The starting design is a 77-residue minibinder that lies against its target, dihydrodipicolinate reductase from Nitratireductor sp., mainly through its first and third helices.

Target sequence: MWIIRVLTFWLLGTSSLMAAALSEPEMRTVLSGNSIISPDFGCVYYDPSGKSVSVIRSGEKFDGRWIIKDGLYYSNGQCGLTGCTLDGEWPSFTFNRTDGGYTQPVIVIKGNYCEKDGIVS

Starting design: PLSPERRALYRRLYLLSIFINNNRAAAEEGLPWPLMPLPDGRPATEATYRAARREADAIAARLGEPSPEETYERNRR

Predicted starting complex, target first:
């Protein structure tokens, strides 16, 4: 009795779900007008106009641009030459550059979170 | 607040991380070198990539931050 129940829970607990790459409209919905954060870099806000603001760990701001083209994300930074997919589901996503040279988990926050207190602390 | 020295180091680390990450596939997987030069305009080669890696490691250590390579390895797991 005991052994069978333990094995059943073990087998059910080992499943992994692979994150799916977002379509272009899904990626636009997630990013446009919103912010991403990570302890690895700080924060990025994606203005619907195609402008962006990056706030790095020192609090310094960098203006940039972003686009989604042919289902890939591009910006002035890590996905500047080779595009990235965005994988996952709200609010946790991962940028993966298609050449394998960059991968970055992020949390998405609605609105312009980057210019609020707490981003650099 | 951060000293001017520490702010400059964070800025430098940020710019080097962009260069390193954009050129990692060429340097480590043999893919074509992209048109992503160093911040000072020098071209990406194995020598400039390796020098950027060394500089970024030193800056990260001075700041107590993970290097670009340590961040990349952790994130791909």

On binder helix 1, R11 forms a salt bridge with target E60, Y14 rests against target I56 and F62, and N21, N22 and R24 hydrogen-bond to target loops. Helix 3 meets the target around D40 and T103. Each step below alters the working design, the best one so far. All structures and binding effects are computed, and only experiments could confirm them.

Step 1, R7Y+M36L, is predicted to weaken binding greatly. In the working design, R7 on helix 1 grazes target E60, and loop residue M36 leans on target L81. The variant cannot be placed reliably, and these modest contacts do not explain so large a loss.

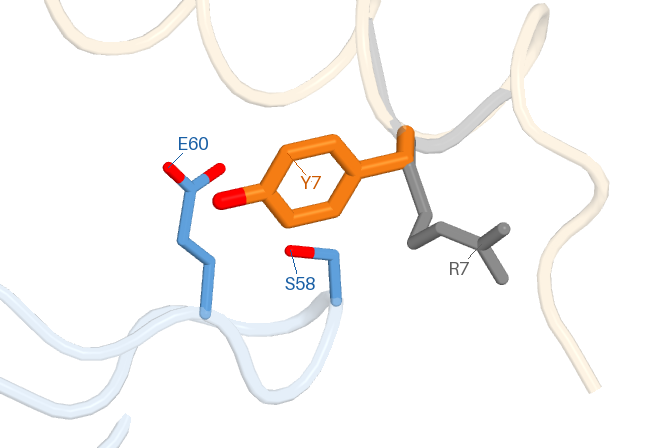
R7Y overlaid near target S58 and E60, with the old side chain gray, the new one orange and target residues blue. The close-ups each come from a single predicted structure, whose polar contacts are dashed; the discussion ignores those that don't recur across predictions.

With Y14R+N21Y, predicted binding is much weaker, and no dependable pose emerges. Arginine brings charge to the hydrophobic target pair I56 and F62, while tyrosine may be too large for the spot where binder N21 hydrogen-bonds to target Q78.

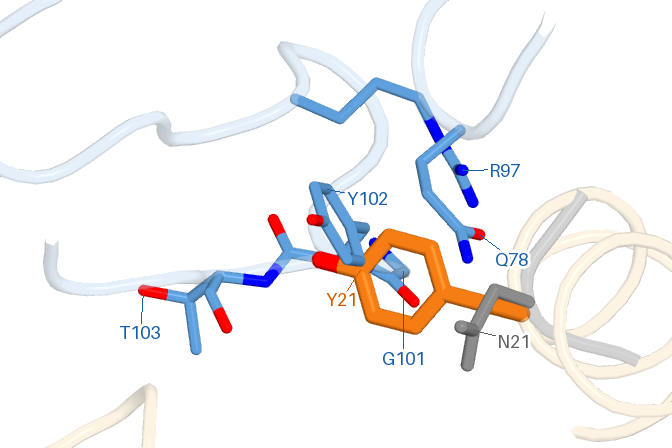
N21Y overlaid near target Q78, R97 and Y102.

Y14K+L35V is predicted to be highly damaging, leaving the binder's placement uncertain. Its loop residue L35 only brushes target L81, so the likelier cause is trading the aromatic ring over target I56 and F62 for a flexible, charged chain.

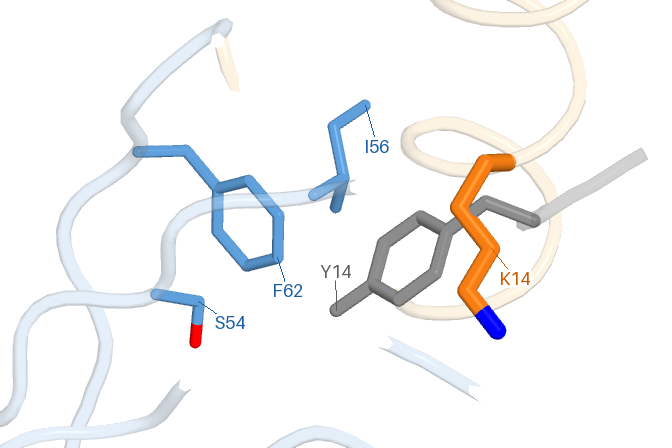
Y14K beside target S54, I56 and F62.

In step 4, E29H+L31K, predicted binding is improved, and both substitutions join the working design. Position 29 on helix 1 has no lasting target contact before or after, and loop position 31 still just grazes target D99. A more positive charge near that aspartate may help, though no new contact shows it.

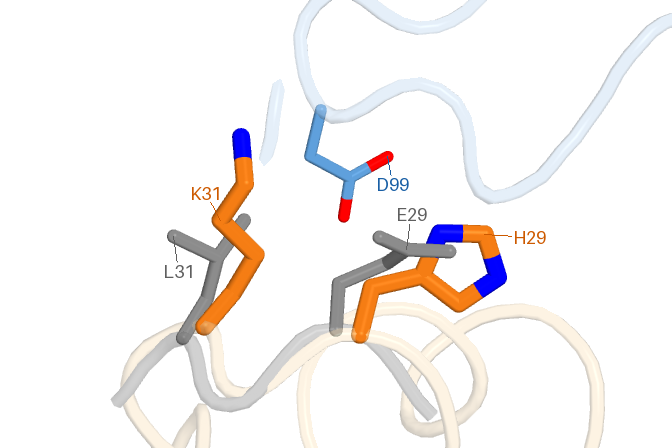
E29H and L31K with target D99.

R7G+S17F is predicted to impair binding severely, with no reliable pose. On helix 1, R7 and S17 only skim target S58 and Q78, respectively. Glycine may loosen the helix, and phenylalanine may not fit where a small serine did.

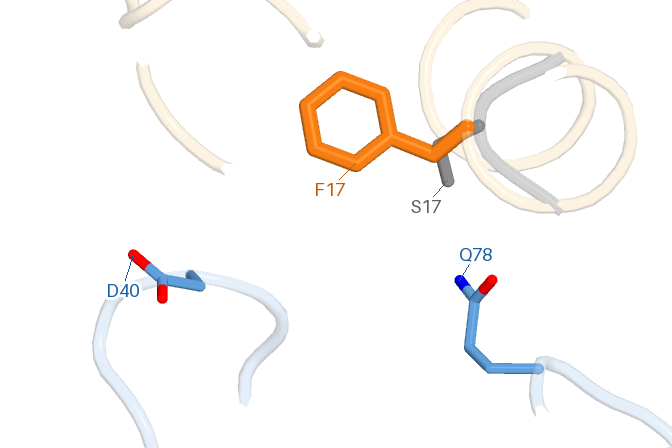
S17F overlaid near target D40 and Q78.

Step 6, A25M+K31R, is predicted to strengthen binding, and both are carried forward. Methionine on helix 1 keeps alanine's contact with target D99 and also reaches target G101, which binder R24 stops leaning on. R31 has no persistent target contact. Either substitution could account for the gain.

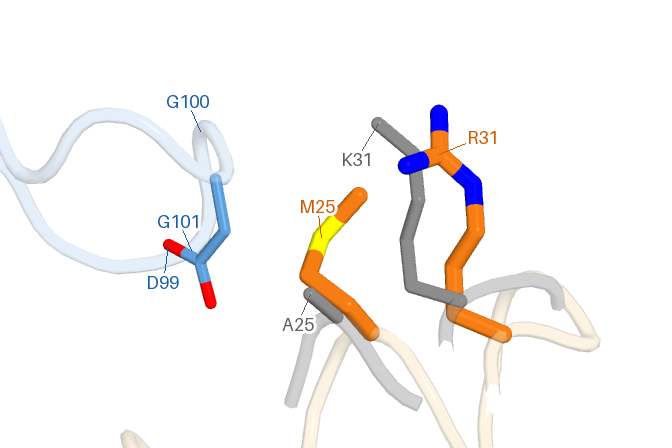
A25M and K31R with target D99, G100 and G101.

With Y10W+P34I, predicted binding is reduced. Tryptophan on helix 1 lies against target R57 and S58 as tyrosine did, and isoleucine meets target L81 more fully than proline. The contacts do not explain the loss, though proline's rigidity may help shape the binder loop.

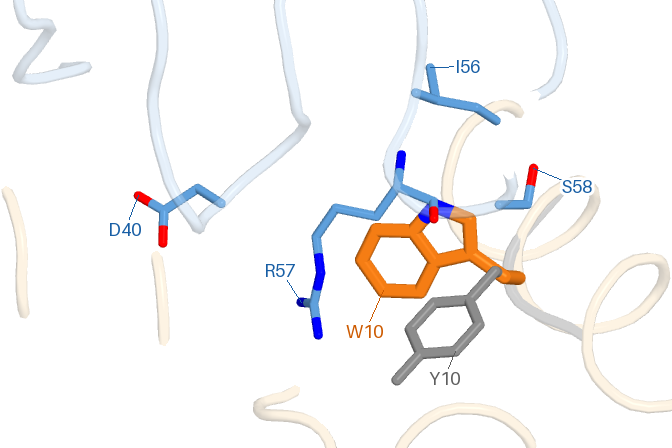
Y10W beside target I56, R57 and S58.

Y10D+M36H leaves predicted binding essentially unchanged and is not adopted. Aspartate trades the ring's contact with target R57 for a salt bridge and adds a hydrogen bond to the target S58 backbone. Histidine touches target L81 as methionine did. Polar contacts may stand in for the ring, unless the two substitutions offset each other.

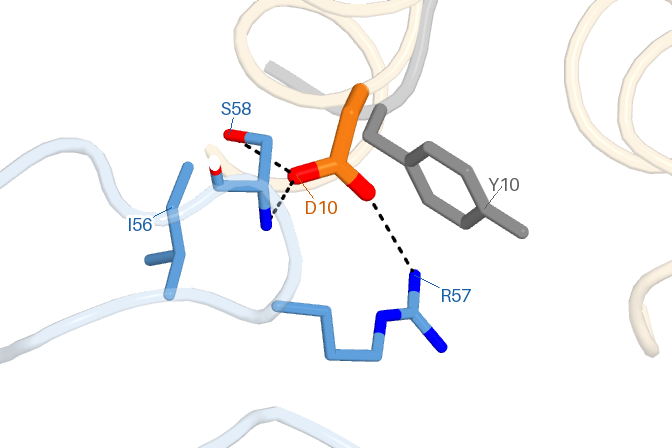
Y10D beside target I56, R57 and S58.

Step 9, R7S+N75M, is predicted to be very damaging and yields no trustworthy pose. N75 on helix 3 hydrogen-bonds to target D40 and the target T103 backbone, which methionine's side chain cannot do. Serine may also fall short of target S58, where binder R7 now rests.

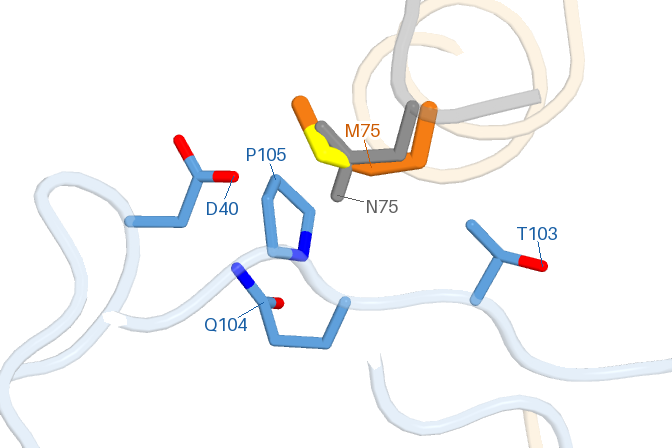
N75M among target D40, T103 and P105.

For Y10H+N22L, predicted binding is far weaker and the binding mode unresolved. Leucine lacks the amide with which binder N22 hydrogen-bonds to the target G77 backbone, and histidine offers target R57 and S58 a smaller ring. Either could matter.

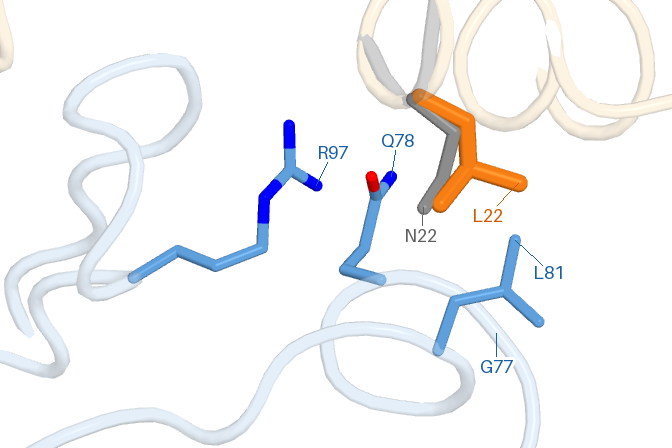
N22L overlaid near target G77, Q78 and R97.

Step 11, M25A+M36I, is predicted to be advantageous, and the working design takes both. The restored alanine touches target D99 alone, and isoleucine loses steady contact with target L81. Elsewhere, binder R24 settles back against target G101, and binder N22 gains hydrogen bonds to target R97. Binder N21 gives up its backbone bond to that arginine and its packing against target Q78. The benefit may come from this reseating of helix 1, and methionine at 25 is evidently dispensable.

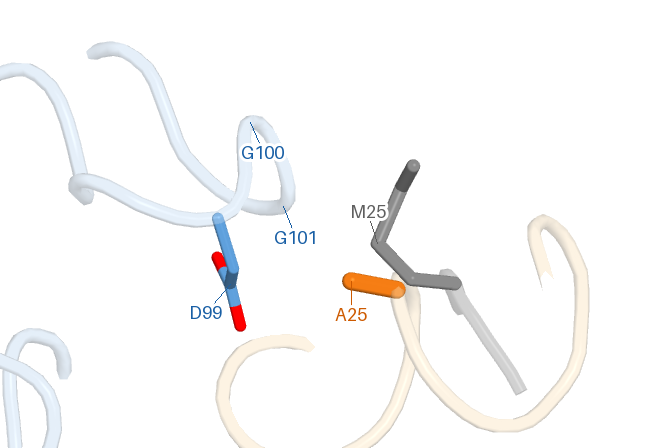
M25A beside target D99, G100 and G101.

N21P+E65F is predicted to weaken binding sharply, with no credible placement. Proline tends to break helices and cannot supply asparagine's hydrogen bond to target Q78. Phenylalanine removes the salt bridge from binder loop residue E65 to target R57.

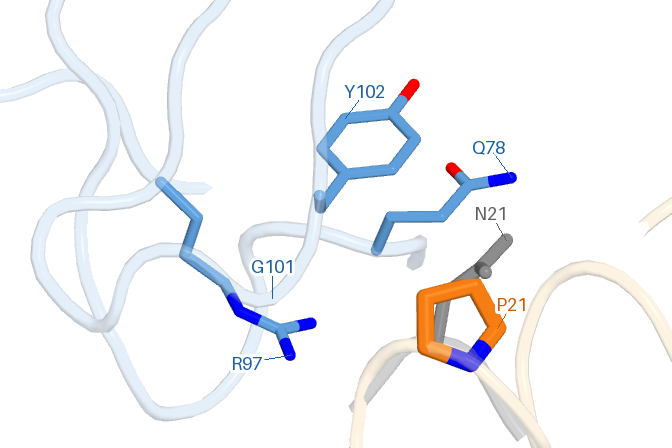
N21P among target Q78, R97 and Y102.

After Y10T+E65W, predicted binding is greatly reduced and the pose is uncertain. Both original residues engage target R57, one through its ring and one through its charge, so replacing them together probably leaves that arginine poorly held.

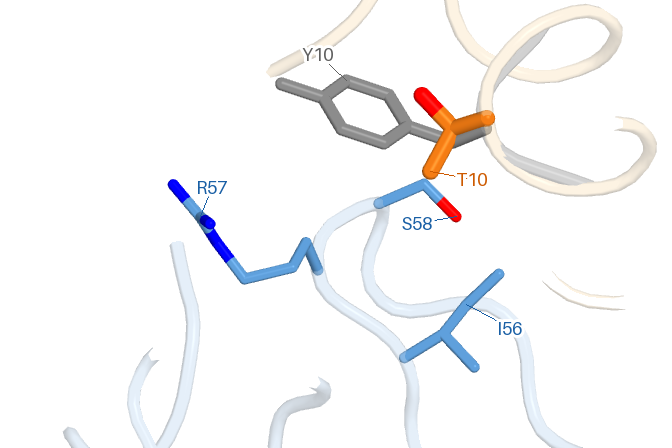
Y10T overlaid near target I56, R57 and S58.

Step 14, R7Q+R11Q, is predicted to impair binding heavily, and the binder finds no convincing position. Helix 1 loses two positive charges. Neutral glutamine cannot form R11's salt bridge with target E60, and may cover less of target F62.

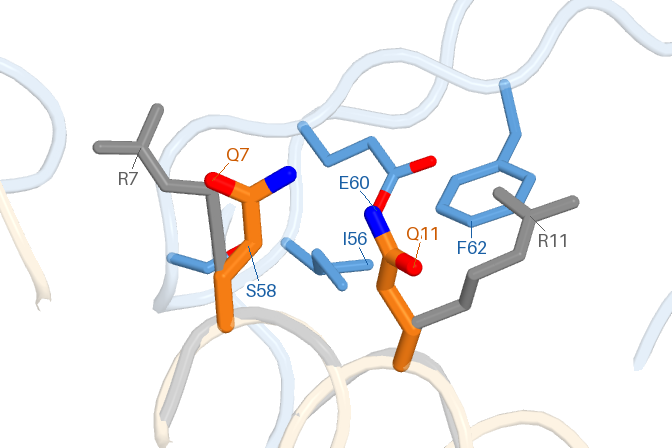
R7Q and R11Q overlaid near target S58, E60 and F62.

With L2M+R11K, predicted binding is much weaker. Methionine in the opening loop keeps leucine's contact with target S58. Lysine still lies against target E60 and F62, but the salt bridge is gone, suggesting that arginine's reach and forked tip matter beyond charge. Distant shifts may contribute: the backbone bond to target R97 returns from binder N22 to N21, and binder R24 no longer nestles against target G101.

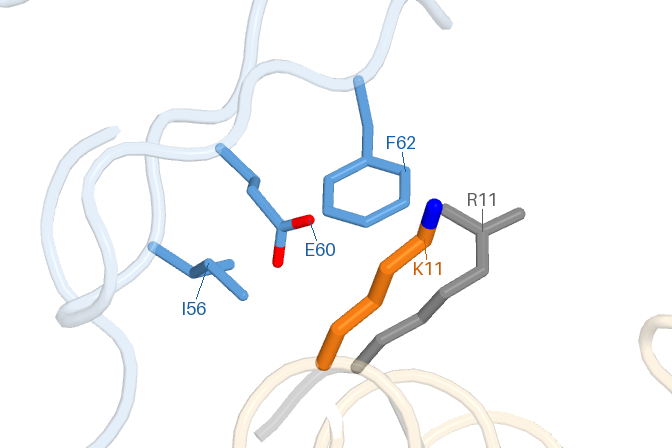
R11K beside target I56, E60 and F62.

I18R+N22E is predicted to be severely damaging, with no dependable pose. On helix 1, I18 sits against target G77, while N22 hydrogen-bonds to target G77 and R97. Long, charged side chains may fit poorly so close to the target backbone.

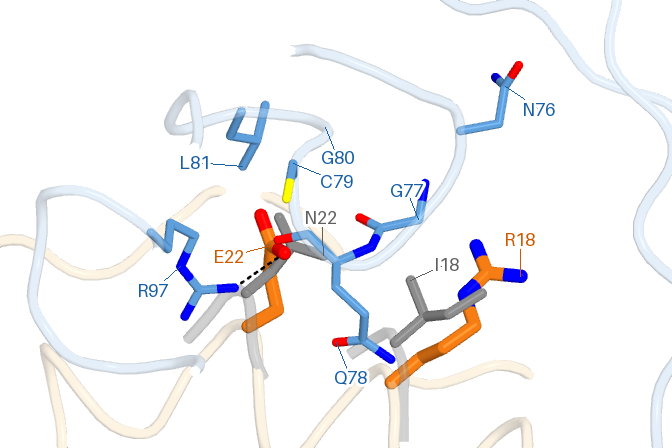
I18R and N22E among target G77, Q78 and R97.

In step 17, R11H+N75L, predicted binding is sharply reduced and placement is unreliable. Histidine is short and mostly neutral, a poor salt-bridge partner for target E60, and leucine's side chain cannot hydrogen-bond to target D40 or T103. Both helices probably lose an anchor.

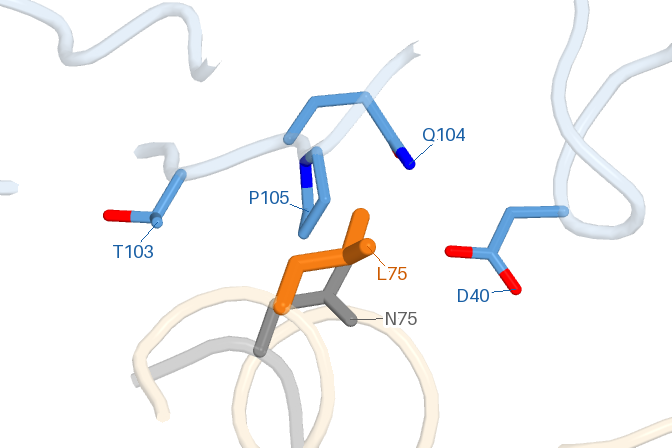
N75L overlaid near target D40, T103 and P105.

N21F+N75R is predicted to weaken binding greatly, leaving no clear pose. Phenylalanine cannot make the hydrogen bond to target Q78. Arginine could in principle pair with target D40, but may be too long to preserve asparagine's fit against target T103 and P105.

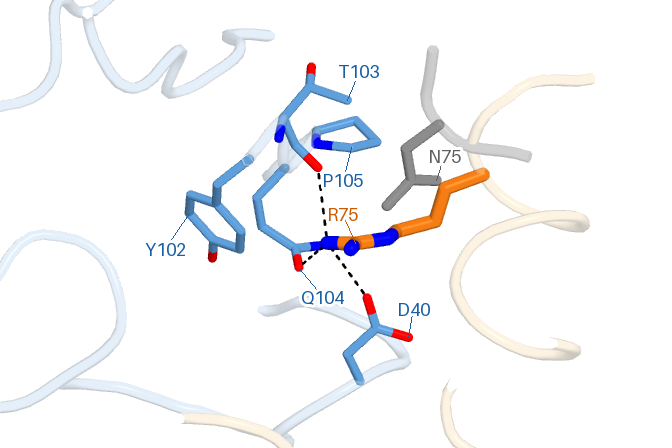
N75R among target D40, T103 and P105.

For Y10Q+R11F, predicted binding is far weaker, and the complex cannot be modelled with confidence. Phenylalanine might suit target F62 but offers target E60 no countercharge, while glutamine removes the ring beside target R57 and S58.

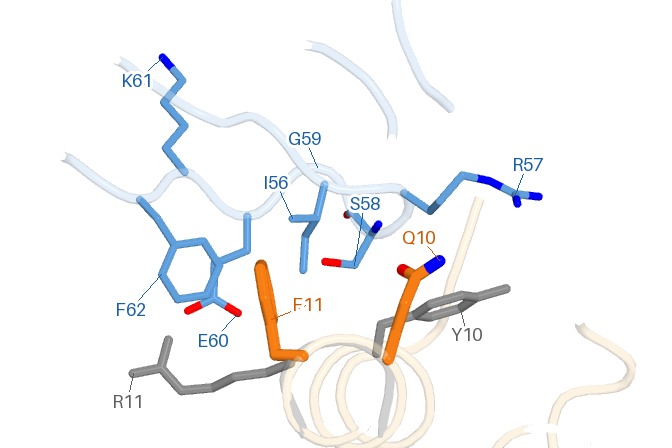
Y10Q and R11F overlaid near target R57, S58, E60 and F62.

The best design overall comes from step 11. It differs from the start by E29H+L31R+M36I, with much stronger predicted binding and a confidently modelled interface.

Final design: PLSPERRALYRRLYLLSIFINNNRAAAEHGRPWPLIPLPDGRPATEATYRAARREADAIAARLGEPSPEETYERNRR

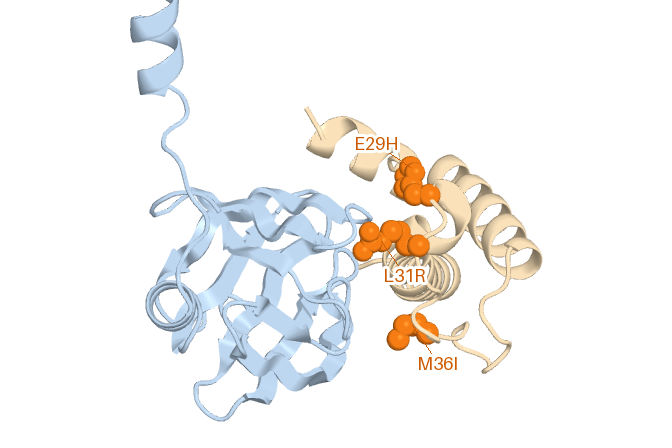
The final complex, with the target pale blue, the binder pale orange and the E29H, L31R and M36I side chains as orange spheres.

Against this target, the predictions favor keeping the central contacts: arginine at binder position 11 for target E60 and F62, an aromatic ring at 14 for target I56 and F62, and a hydrophobic side chain at 18 against target G77. They also favor compact, hydrogen-bonding asparagines at 21 for target Q78, at 22 for target G77 and R97, and at 75 for target D40 and T103. Target R57 appears well served by glutamate at 65 and tyrosine, or possibly aspartate, at 10. Because substitutions came in pairs, each of these preferences is an inference.

The predictions argue against charge at 14, bulky or nonpolar replacements for those asparagines, glycine or proline within helix 1, and even lysine at 11. The room for predicted improvement lies at the edge of the interface, where histidine at 29, arginine at 31 and isoleucine at 36 are favored together, although none holds a steady contact with the target.